# Side-chain edits in an antibody Fv modelled against a TRASH domain-containing protein

The target was a TRASH domain-containing protein.

Target sequence: MFCRHSRHKHETETNDKTKDPVCGMVIDREKAVSKSEYMGKTYYFCSLDCKKTFDENPEKYLKKRSSASGHSCC

Starting Fv, numbered sequentially along each chain: VH: QVQLVQSGGGVVQPGRSLKLSCLASGYDIDDDIMNWVKQRPGRGLEWIGRILTILNSTHYNQDFKDRFTISRDKSKNTLYLQMNSLRPEDTAVYYCARGDKYEIYDWGQGTLVTVSS VL: DIQMTQSPSTLSASVGDRVTITCKASENVYDDLSWYQQKPGKAPKLLIYGADSLDTGVPSRFSGSGSGTDFTLTISSLQPDDFATYYCGQSYNVPRTFGQGTKVEVK

Predicted starting complex, target first:
Amino acid sequence: MFCRHSRHKHETETNDKTKDPVCGMVIDREKAVSKSEYMGKTYYFCSLDCKKTFDENPEKYLKKRSSASGHSCC
Amino acid sequence: QVQLVQSGGGVVQPGRSLKLSCLASGYDIDDDIMNWVKQRPGRGLEWIGRILTILNSTHYNQDFKDRFTISRDKSKNTLYLQMNSLRPEDTAVYYCARGDKYEIYDWGQGTLVTVSS
Amino acid sequence: DIQMTQSPSTLSASVGDRVTITCKASENVYDDLSWYQQKPGKAPKLLIYGADSLDTGVPSRFSGSGSGTDFTLTISSLQPDDFATYYCGQSYNVPRTFGQGTKVEVK
Repeated sequence: MFCRHSRHKHETETNDKTKDPVCGMVIDREKAVSKSEYMGKTYYFCSLDCKKTFDENPEKYLKKRSSASGHSCC
Repeated sequence: QVQLVQSGGGVVQPGRSLKLSCLASGYDIDDDIMNWVKQRPGRGLEWIGRILTILNSTHYNQDFKDRFTISRDKSKNTLYLQMNSLRPEDTAVYYCARGDKYEIYDWGQGTLVTVSS
Repeated sequence: DIQMTQSPSTLSASVGDRVTITCKASENVYDDLSWYQQKPGKAPKLLIYGADSLDTGVPSRFSGSGSGTDFTLTISSLQPDDFATYYCGQSYNVPRTFGQGTKVEVK
């Protein structure tokens, strides 16, 4: 399945990595500067500026490239 | 529609500086992530860094961080690469490129920089 | 840094040949892998993104496959316009990195 980005099951003390939806930087969830809830999902950010940018227009940063053959991920 | 028009290249002596420009048209550079990529003659592609133009936030390949600086001017819709302390191995074509967090998809025509005495 | 290794470095082929180029990442890049075409004196052009999705206007003879660390670009029937150098590039992490390139040239 190619619609996932860097998703792993949560495990005790193991590093869960995710991407900041604004800048795309891979971060450890444990070291994320901030987070937001949007439509039932938690998003993590490497900076407060990224969080602010996301919160102002979440759909912009969740939009897949329109020419992609894929539908929104799962 | 989207066009990236580059300028500012040329022949310079070692130790000198050069500032490359990349003018975007057909979109606002604040909407995407802008990149600089180096290609030495007959060689592959080497990513220099990027700027998240809306945040004015940059990320660099550590090989370039000391001497190269990426910036932009929102009012001119223009991306810049400041190159300092140039060396002969900096002789290359430099591309600006538009992308997002997933890929790089639009490239400027390239600017040749030649560093020789 | 994630190293990208392409094979082969140079490939001689004739029009009509099936051409296969491989790209191996030193770490899992999931499906964050793109393929680019570059002709002499021109900028790179995006062909494939997300490992297997064709960019707009790219002929259907091009296809991409793979995930994780092993990726393939295939040209099903080589055309004269396809003699060029091909690069893979990963977009999973910073710094973004590219393979060293594969030159496809006339046999």

All structures and outcomes described here were computed, and none was measured experimentally.

## 1. Heavy His59 and light Ser53

The first variant had arginine in place of heavy His59, which lay against target Met25, and asparagine in place of light Ser53, which had no stable contact. According to the prediction, it bound about as well as the starting design, which remained the incumbent. The pose shifted, but Arg59 still met Met25, and Asn53 stayed clear of the target.

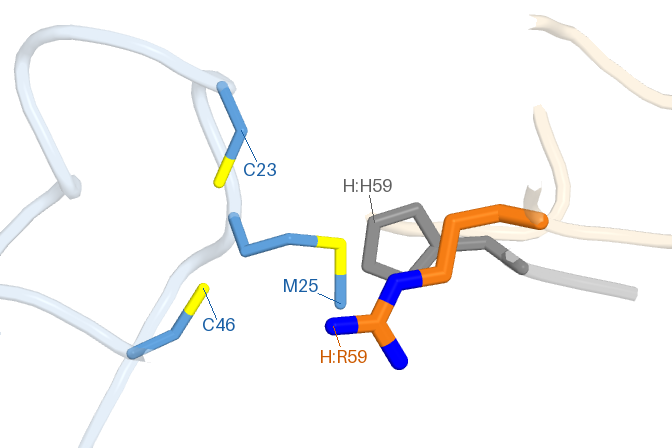
Arginine (orange) in place of heavy His59 (gray), with target Cys23, Met25 and Cys46 (blue). These views use one predicted model apiece and draw its polar contacts as dashes; the text goes by what most predictions agree on, which may be fewer bonds.

## 2. Heavy Leu55

Valine was put in place of heavy Leu55, which rested on the target helix at Asp49 and Cys50. The computed effect on binding was negligible, and the incumbent stood. In a shifted pose, the shorter valine met target Thr53 instead. Heavy His59 reached target Cys23 and light Asp55 hydrogen-bonded to target His71, perhaps offsetting the lost packing.

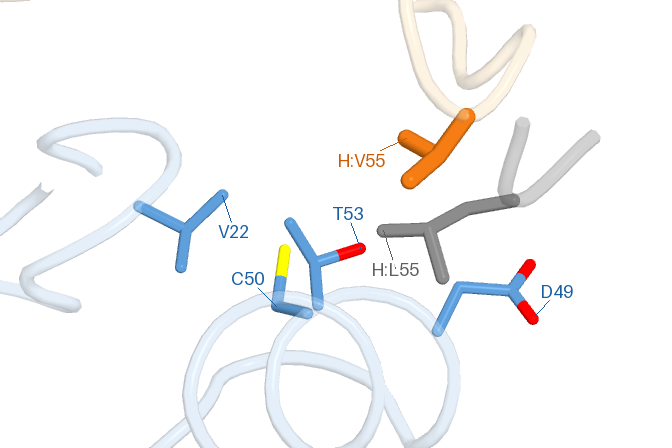
Valine in place of heavy Leu55, with target Val22, Asp49, Cys50 and Thr53.

## 3. Heavy Leu52 and Tyr102

This variant had asparagine in place of heavy Leu52, which covered target Val22 and Cys23, and histidine in place of heavy Tyr102, which had no persistent contact. The model suggested far lower affinity, and both edits were dropped. No reliable pose emerged. A polar amide may have suited the hydrophobic Val22–Cys23 patch poorly, although the edits were not separated.

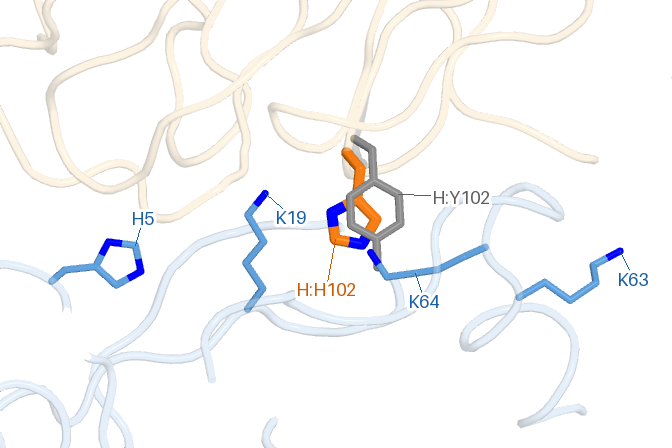
Histidine in place of heavy Tyr102, with target His5, Lys19, Lys63 and Lys64.

## 4. Heavy Ser57

Methionine was put in place of heavy Ser57, a CDR-H2 residue without a stable contact. The variant was predicted to bind better and became the incumbent. Met57 lay against target Cys50. Its long, nonpolar side chain probably extended the hydrophobic surface of CDR-H2 across a gap that serine could not span.

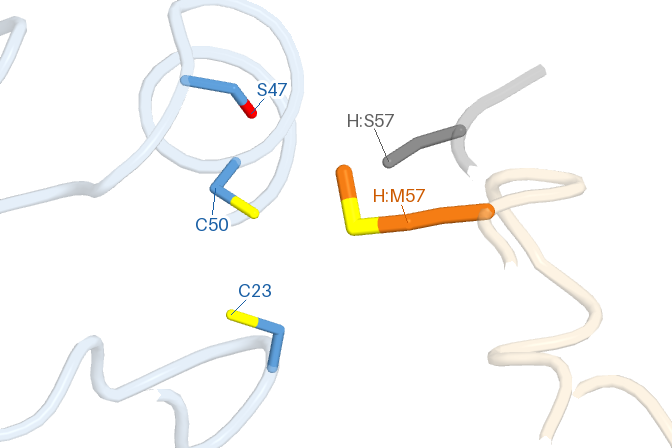
Methionine in place of heavy Ser57, with target Cys23, Ser47 and Cys50.

## 5. Heavy Tyr105

Phenylalanine was put in place of heavy Tyr105, which leaned on target Arg65. The predicted effect on binding was essentially nil, so the edit was not retained. As the pose shifted, Phe105 met target His71 while heavy Tyr102 took over the packing on Arg65. The tyrosine hydroxyl therefore seemed dispensable.

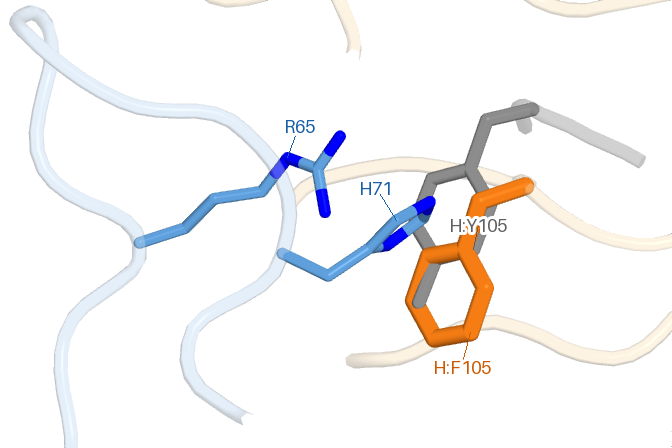
Phenylalanine in place of heavy Tyr105, with target Arg65 and His71.

## 6. Heavy Tyr102

Asparagine was put in place of heavy Tyr102, which in the current incumbent touched target Lys9 and hydrogen-bonded to target Glu11. The model indicated higher affinity, and this variant became the incumbent. Asn102 only grazed target Lys19, while heavy Met57 gained contact with target Cys23. Hydrogen bonds from heavy Lys101 to the target Pro21 backbone and from the light Tyr92 backbone to Lys19 disappeared. The smaller residue may have let CDR-H2 settle more closely, but the contacts did not fully explain the gain.

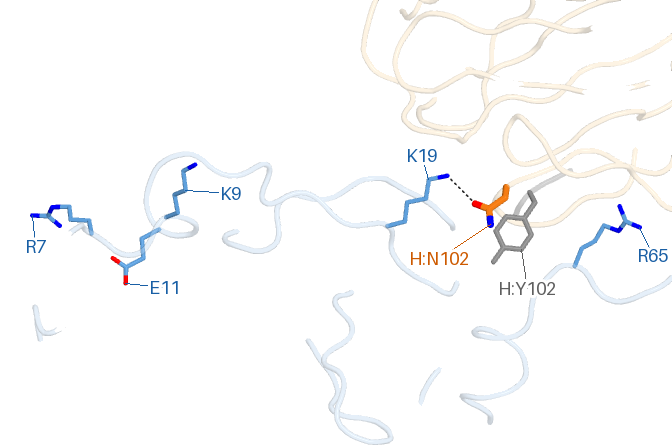
Asparagine in place of heavy Tyr102, with target Arg7, Lys9, Glu11, Lys19 and Arg65.

## 7. Heavy Ile33 and light Asp32

This variant had tyrosine in place of heavy Ile33, which brushed target Val22 and Cys23, and glutamate in place of light Asp32, which formed a salt bridge with target Lys19. According to the prediction, it bound worse than the incumbent, which was kept. Yet Tyr33 hydrogen-bonded to the Val22 backbone and lay against Cys23, Glu32 preserved the salt bridge, and the light Tyr92 backbone regained its bond to Lys19. The contacts did not account for the decline, though either larger side chain might have caused strain.

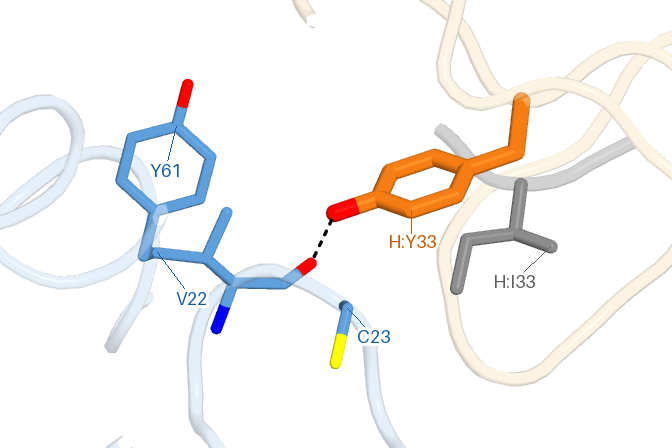
Tyrosine in place of heavy Ile33, with target Val22, Cys23 and Tyr61.

## 8. Heavy Arg50 and light Asp32

Tyrosine was put in place of heavy Arg50, which hydrogen-bonded to the target Cys23 backbone, and tryptophan in place of light Asp32, the partner of target Lys19. The computed effect on binding was unfavorable, and neither edit was kept. Tyr50 maintained the hydrogen bond, but Trp32 merely lay against Lys19. The pose shifted, and heavy Met57 and His59 lost contact with Cys23. Both the missing charge pair and the reduced packing could have contributed.

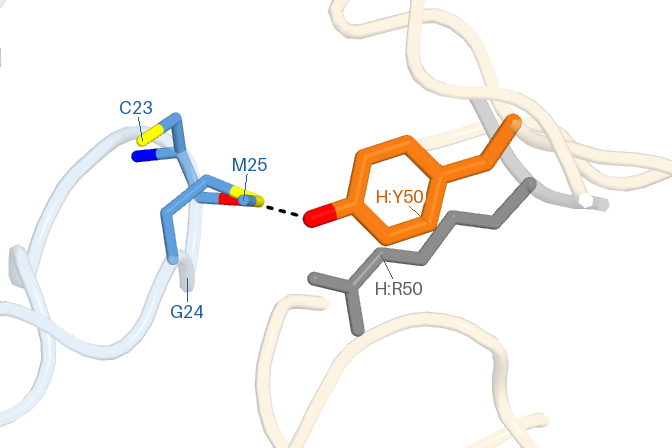
Tyrosine in place of heavy Arg50, with target Cys23, Gly24 and Met25.

## 9. Heavy Leu52

Phenylalanine was put in place of heavy Leu52, which sat over target Val22 and Cys23. The model suggested much lower affinity, and the incumbent stood. Phe52 retained only Cys23, and heavy Leu55 lost target Cys50, although the hydrogen bonds lost in variant 6 returned. Taken with variant 3, this implied that the site needed leucine's size and branched shape as well as its hydrophobicity.

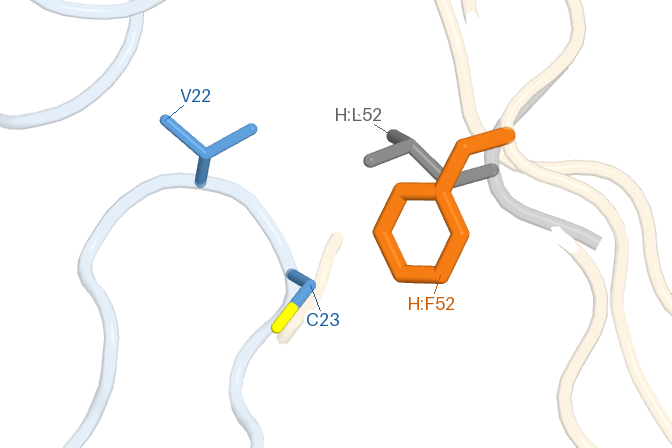
Phenylalanine in place of heavy Leu52, with target Val22 and Cys23.

## 10. Heavy Met34 and light Arg96

This variant had alanine in place of heavy Met34 and threonine in place of light Arg96, neither of which had consistently touched the target. It was predicted to bind better and became the incumbent. The new residues also lacked stable contacts, so any benefit was presumably indirect, perhaps through loop positioning, and could not be assigned to either edit.

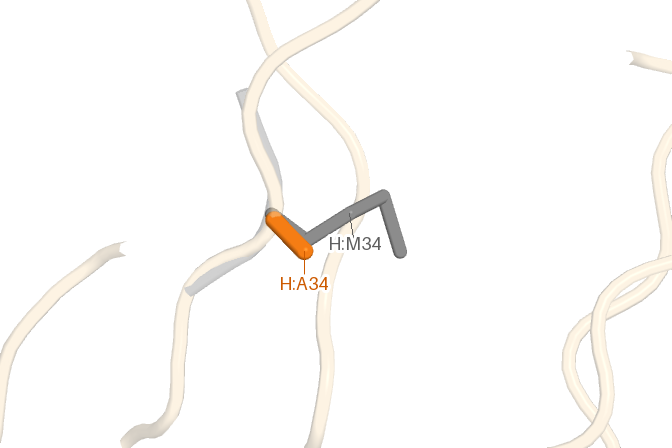
Alanine in place of heavy Met34, with no target residue near enough to be drawn.

## 11. Light Asn93

Aspartate was put in place of light Asn93, which rested on target Val26. The computed effect on binding was negligible, and asparagine was retained. Asp93 made the same contact, suggesting that shape mattered more than charge here.

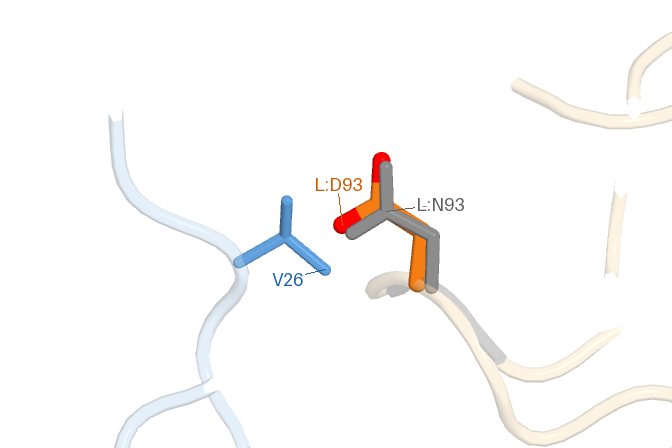
Aspartate in place of light Asn93, with target Val26.

## 12. Heavy Thr53 and light Pro95

Serine was put in place of heavy Thr53 and glutamate in place of light Pro95; neither original residue had a lasting contact. The model indicated higher affinity, making this variant the incumbent. Neither new residue engaged the target, but heavy Ile54 now lay against target Thr53, and heavy Lys101 and light Asn93 hydrogen-bonded to the backbone of target Pro21 and Val26, respectively. Heavy Met57 lost target Cys50, and the light Ser91 backbone lost its bond to target Lys19. One or both edits probably repositioned neighboring loop residues.

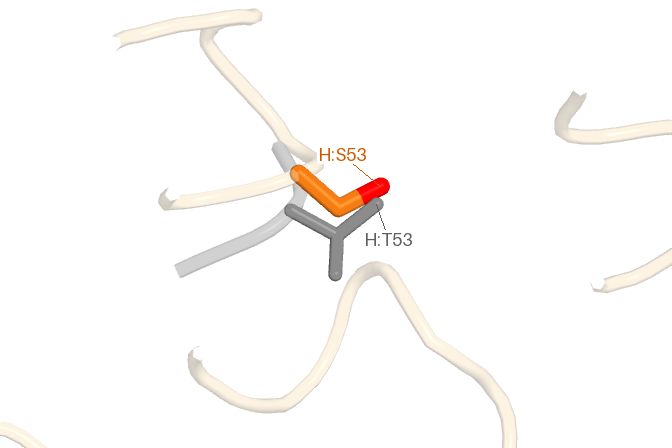
Serine in place of heavy Thr53, with no target residue within drawing range.

## 13. Heavy Asp31 and light Tyr92

This variant had serine in place of heavy Asp31, which formed a salt bridge with target Lys60, and asparagine in place of light Tyr92, which touched target Thr12 and Val26 and bonded through its backbone to target Lys19. According to the prediction, it bound much like the incumbent, which stayed. The Ser31 backbone hydrogen-bonded to Lys60, while Asn92 hydrogen-bonded to Thr12 and kept the Lys19 bond. These polar contacts may have compensated for those lost.

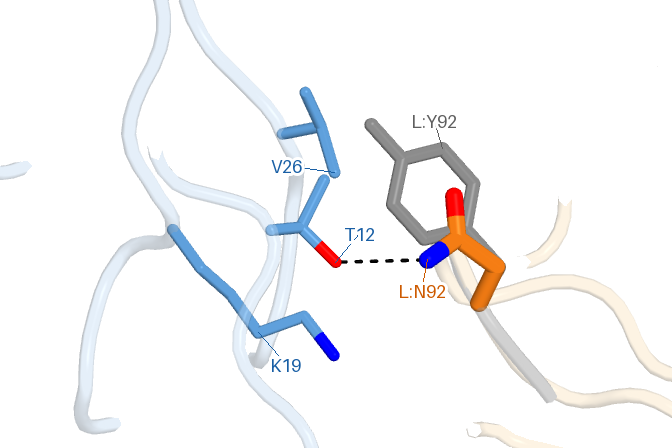
Asparagine in place of light Tyr92, with target Thr12, Lys19 and Val26.

## 14. Light Tyr30 and Tyr92

Phenylalanine was put in place of light Tyr30, which lay against target Glu11 and Thr12, and threonine in place of light Tyr92, which met target Thr12, Val26 and Lys19. The predicted effect on binding was about neutral, and neither edit was kept. Phe30 touched target Thr12 and Thr14, while Thr92 retained only the backbone bond to Lys19. Again, the ring at position 92 appeared expendable.

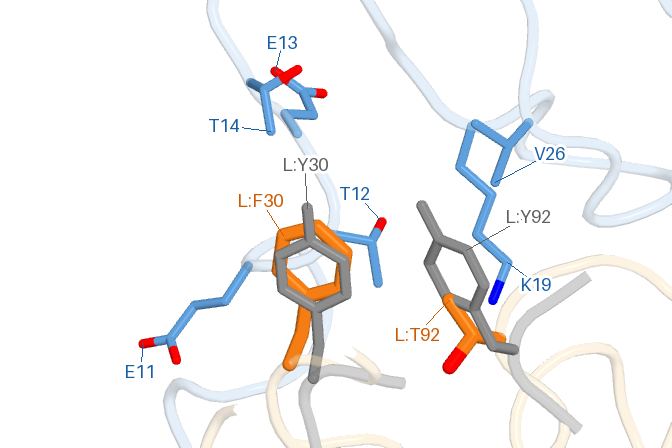
Phenylalanine and threonine in place of light Tyr30 and Tyr92, with target Glu11 to Thr14, Lys19 and Val26.

## 15. Heavy Glu103 and light Asp52

Glutamine was put in place of heavy Glu103, which by now only skimmed target Arg65, and histidine in place of light Asp52, which grazed target His5. The model suggested essentially unchanged affinity, and the incumbent stood. Gln103 brushed target Lys64 and Arg65, and His52 had no stable contact. Both charges were probably too peripheral to matter much.

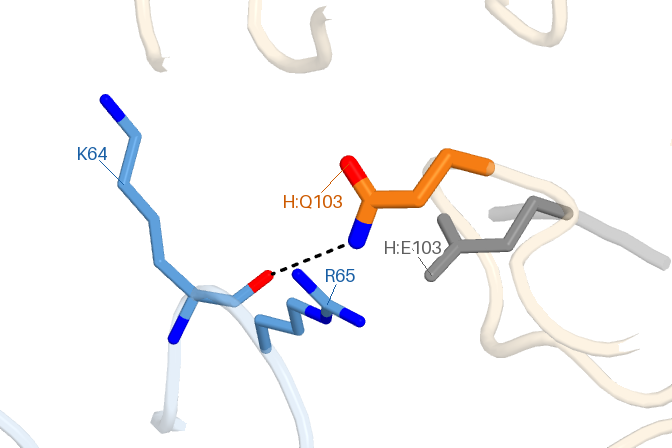
Glutamine in place of heavy Glu103, with target Lys64 and Arg65.

## The resulting design and the target's preferences

The best design was variant 12, carrying heavy Ala34, Ser53, Met57 and Asn102 with light Glu95 and Thr96. It was predicted to bind far better than the starting Fv, with a confidently modelled interface.

Final sequence: VH: QVQLVQSGGGVVQPGRSLKLSCLASGYDIDDDIANWVKQRPGRGLEWIGRILSILNMTHYNQDFKDRFTISRDKSKNTLYLQMNSLRPEDTAVYYCARGDKNEIYDWGQGTLVTVSS VL: DIQMTQSPSTLSASVGDRVTITCKASENVYDDLSWYQQKPGKAPKLLIYGADSLDTGVPSRFSGSGSGTDFTLTISSLQPDDFATYYCGQSYNVETTFGQGTKVEVK

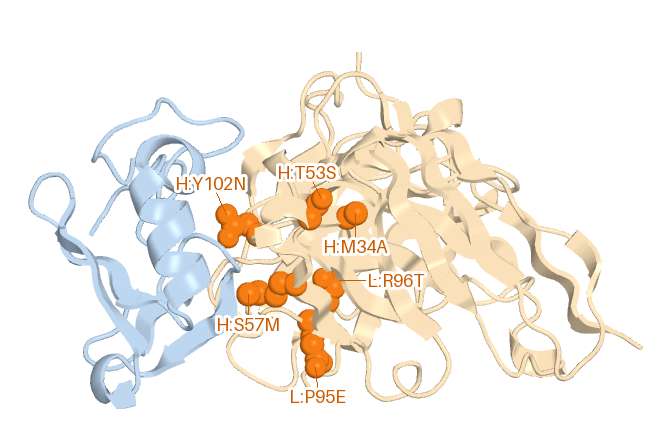
The final complex, with the target in pale blue, the binder in pale orange and side chains differing from the start as orange spheres.

The predictions favored nonpolar CDR-H2 side chains over target Val22, Cys23 and the nearby helix: leucine at heavy 52, methionine at heavy 57, and aliphatic residues at heavy 54 and 55. Around them, heavy Arg50 bonded to the target Cys23 backbone and heavy Lys101 to that of target Pro21 and Tyr61, while light Asn93 and Val94 covered target Val26 and Met25.

Aspartates at light 32, light 55 and heavy 31 paired with target Lys19, Arg65 and Lys60, respectively, although the last seemed replaceable. Light 92 tolerated smaller side chains, which preserved its backbone bond to Lys19, and heavy 102 did better with asparagine than tyrosine. Paired edits just outside the contact surface also helped.

The predictions argued most strongly against an aromatic ring at heavy 52, and probably against a polar residue there too. They also disfavored tyrosine at heavy 33 or 50 combined with a larger residue at light 32, even when new contacts formed.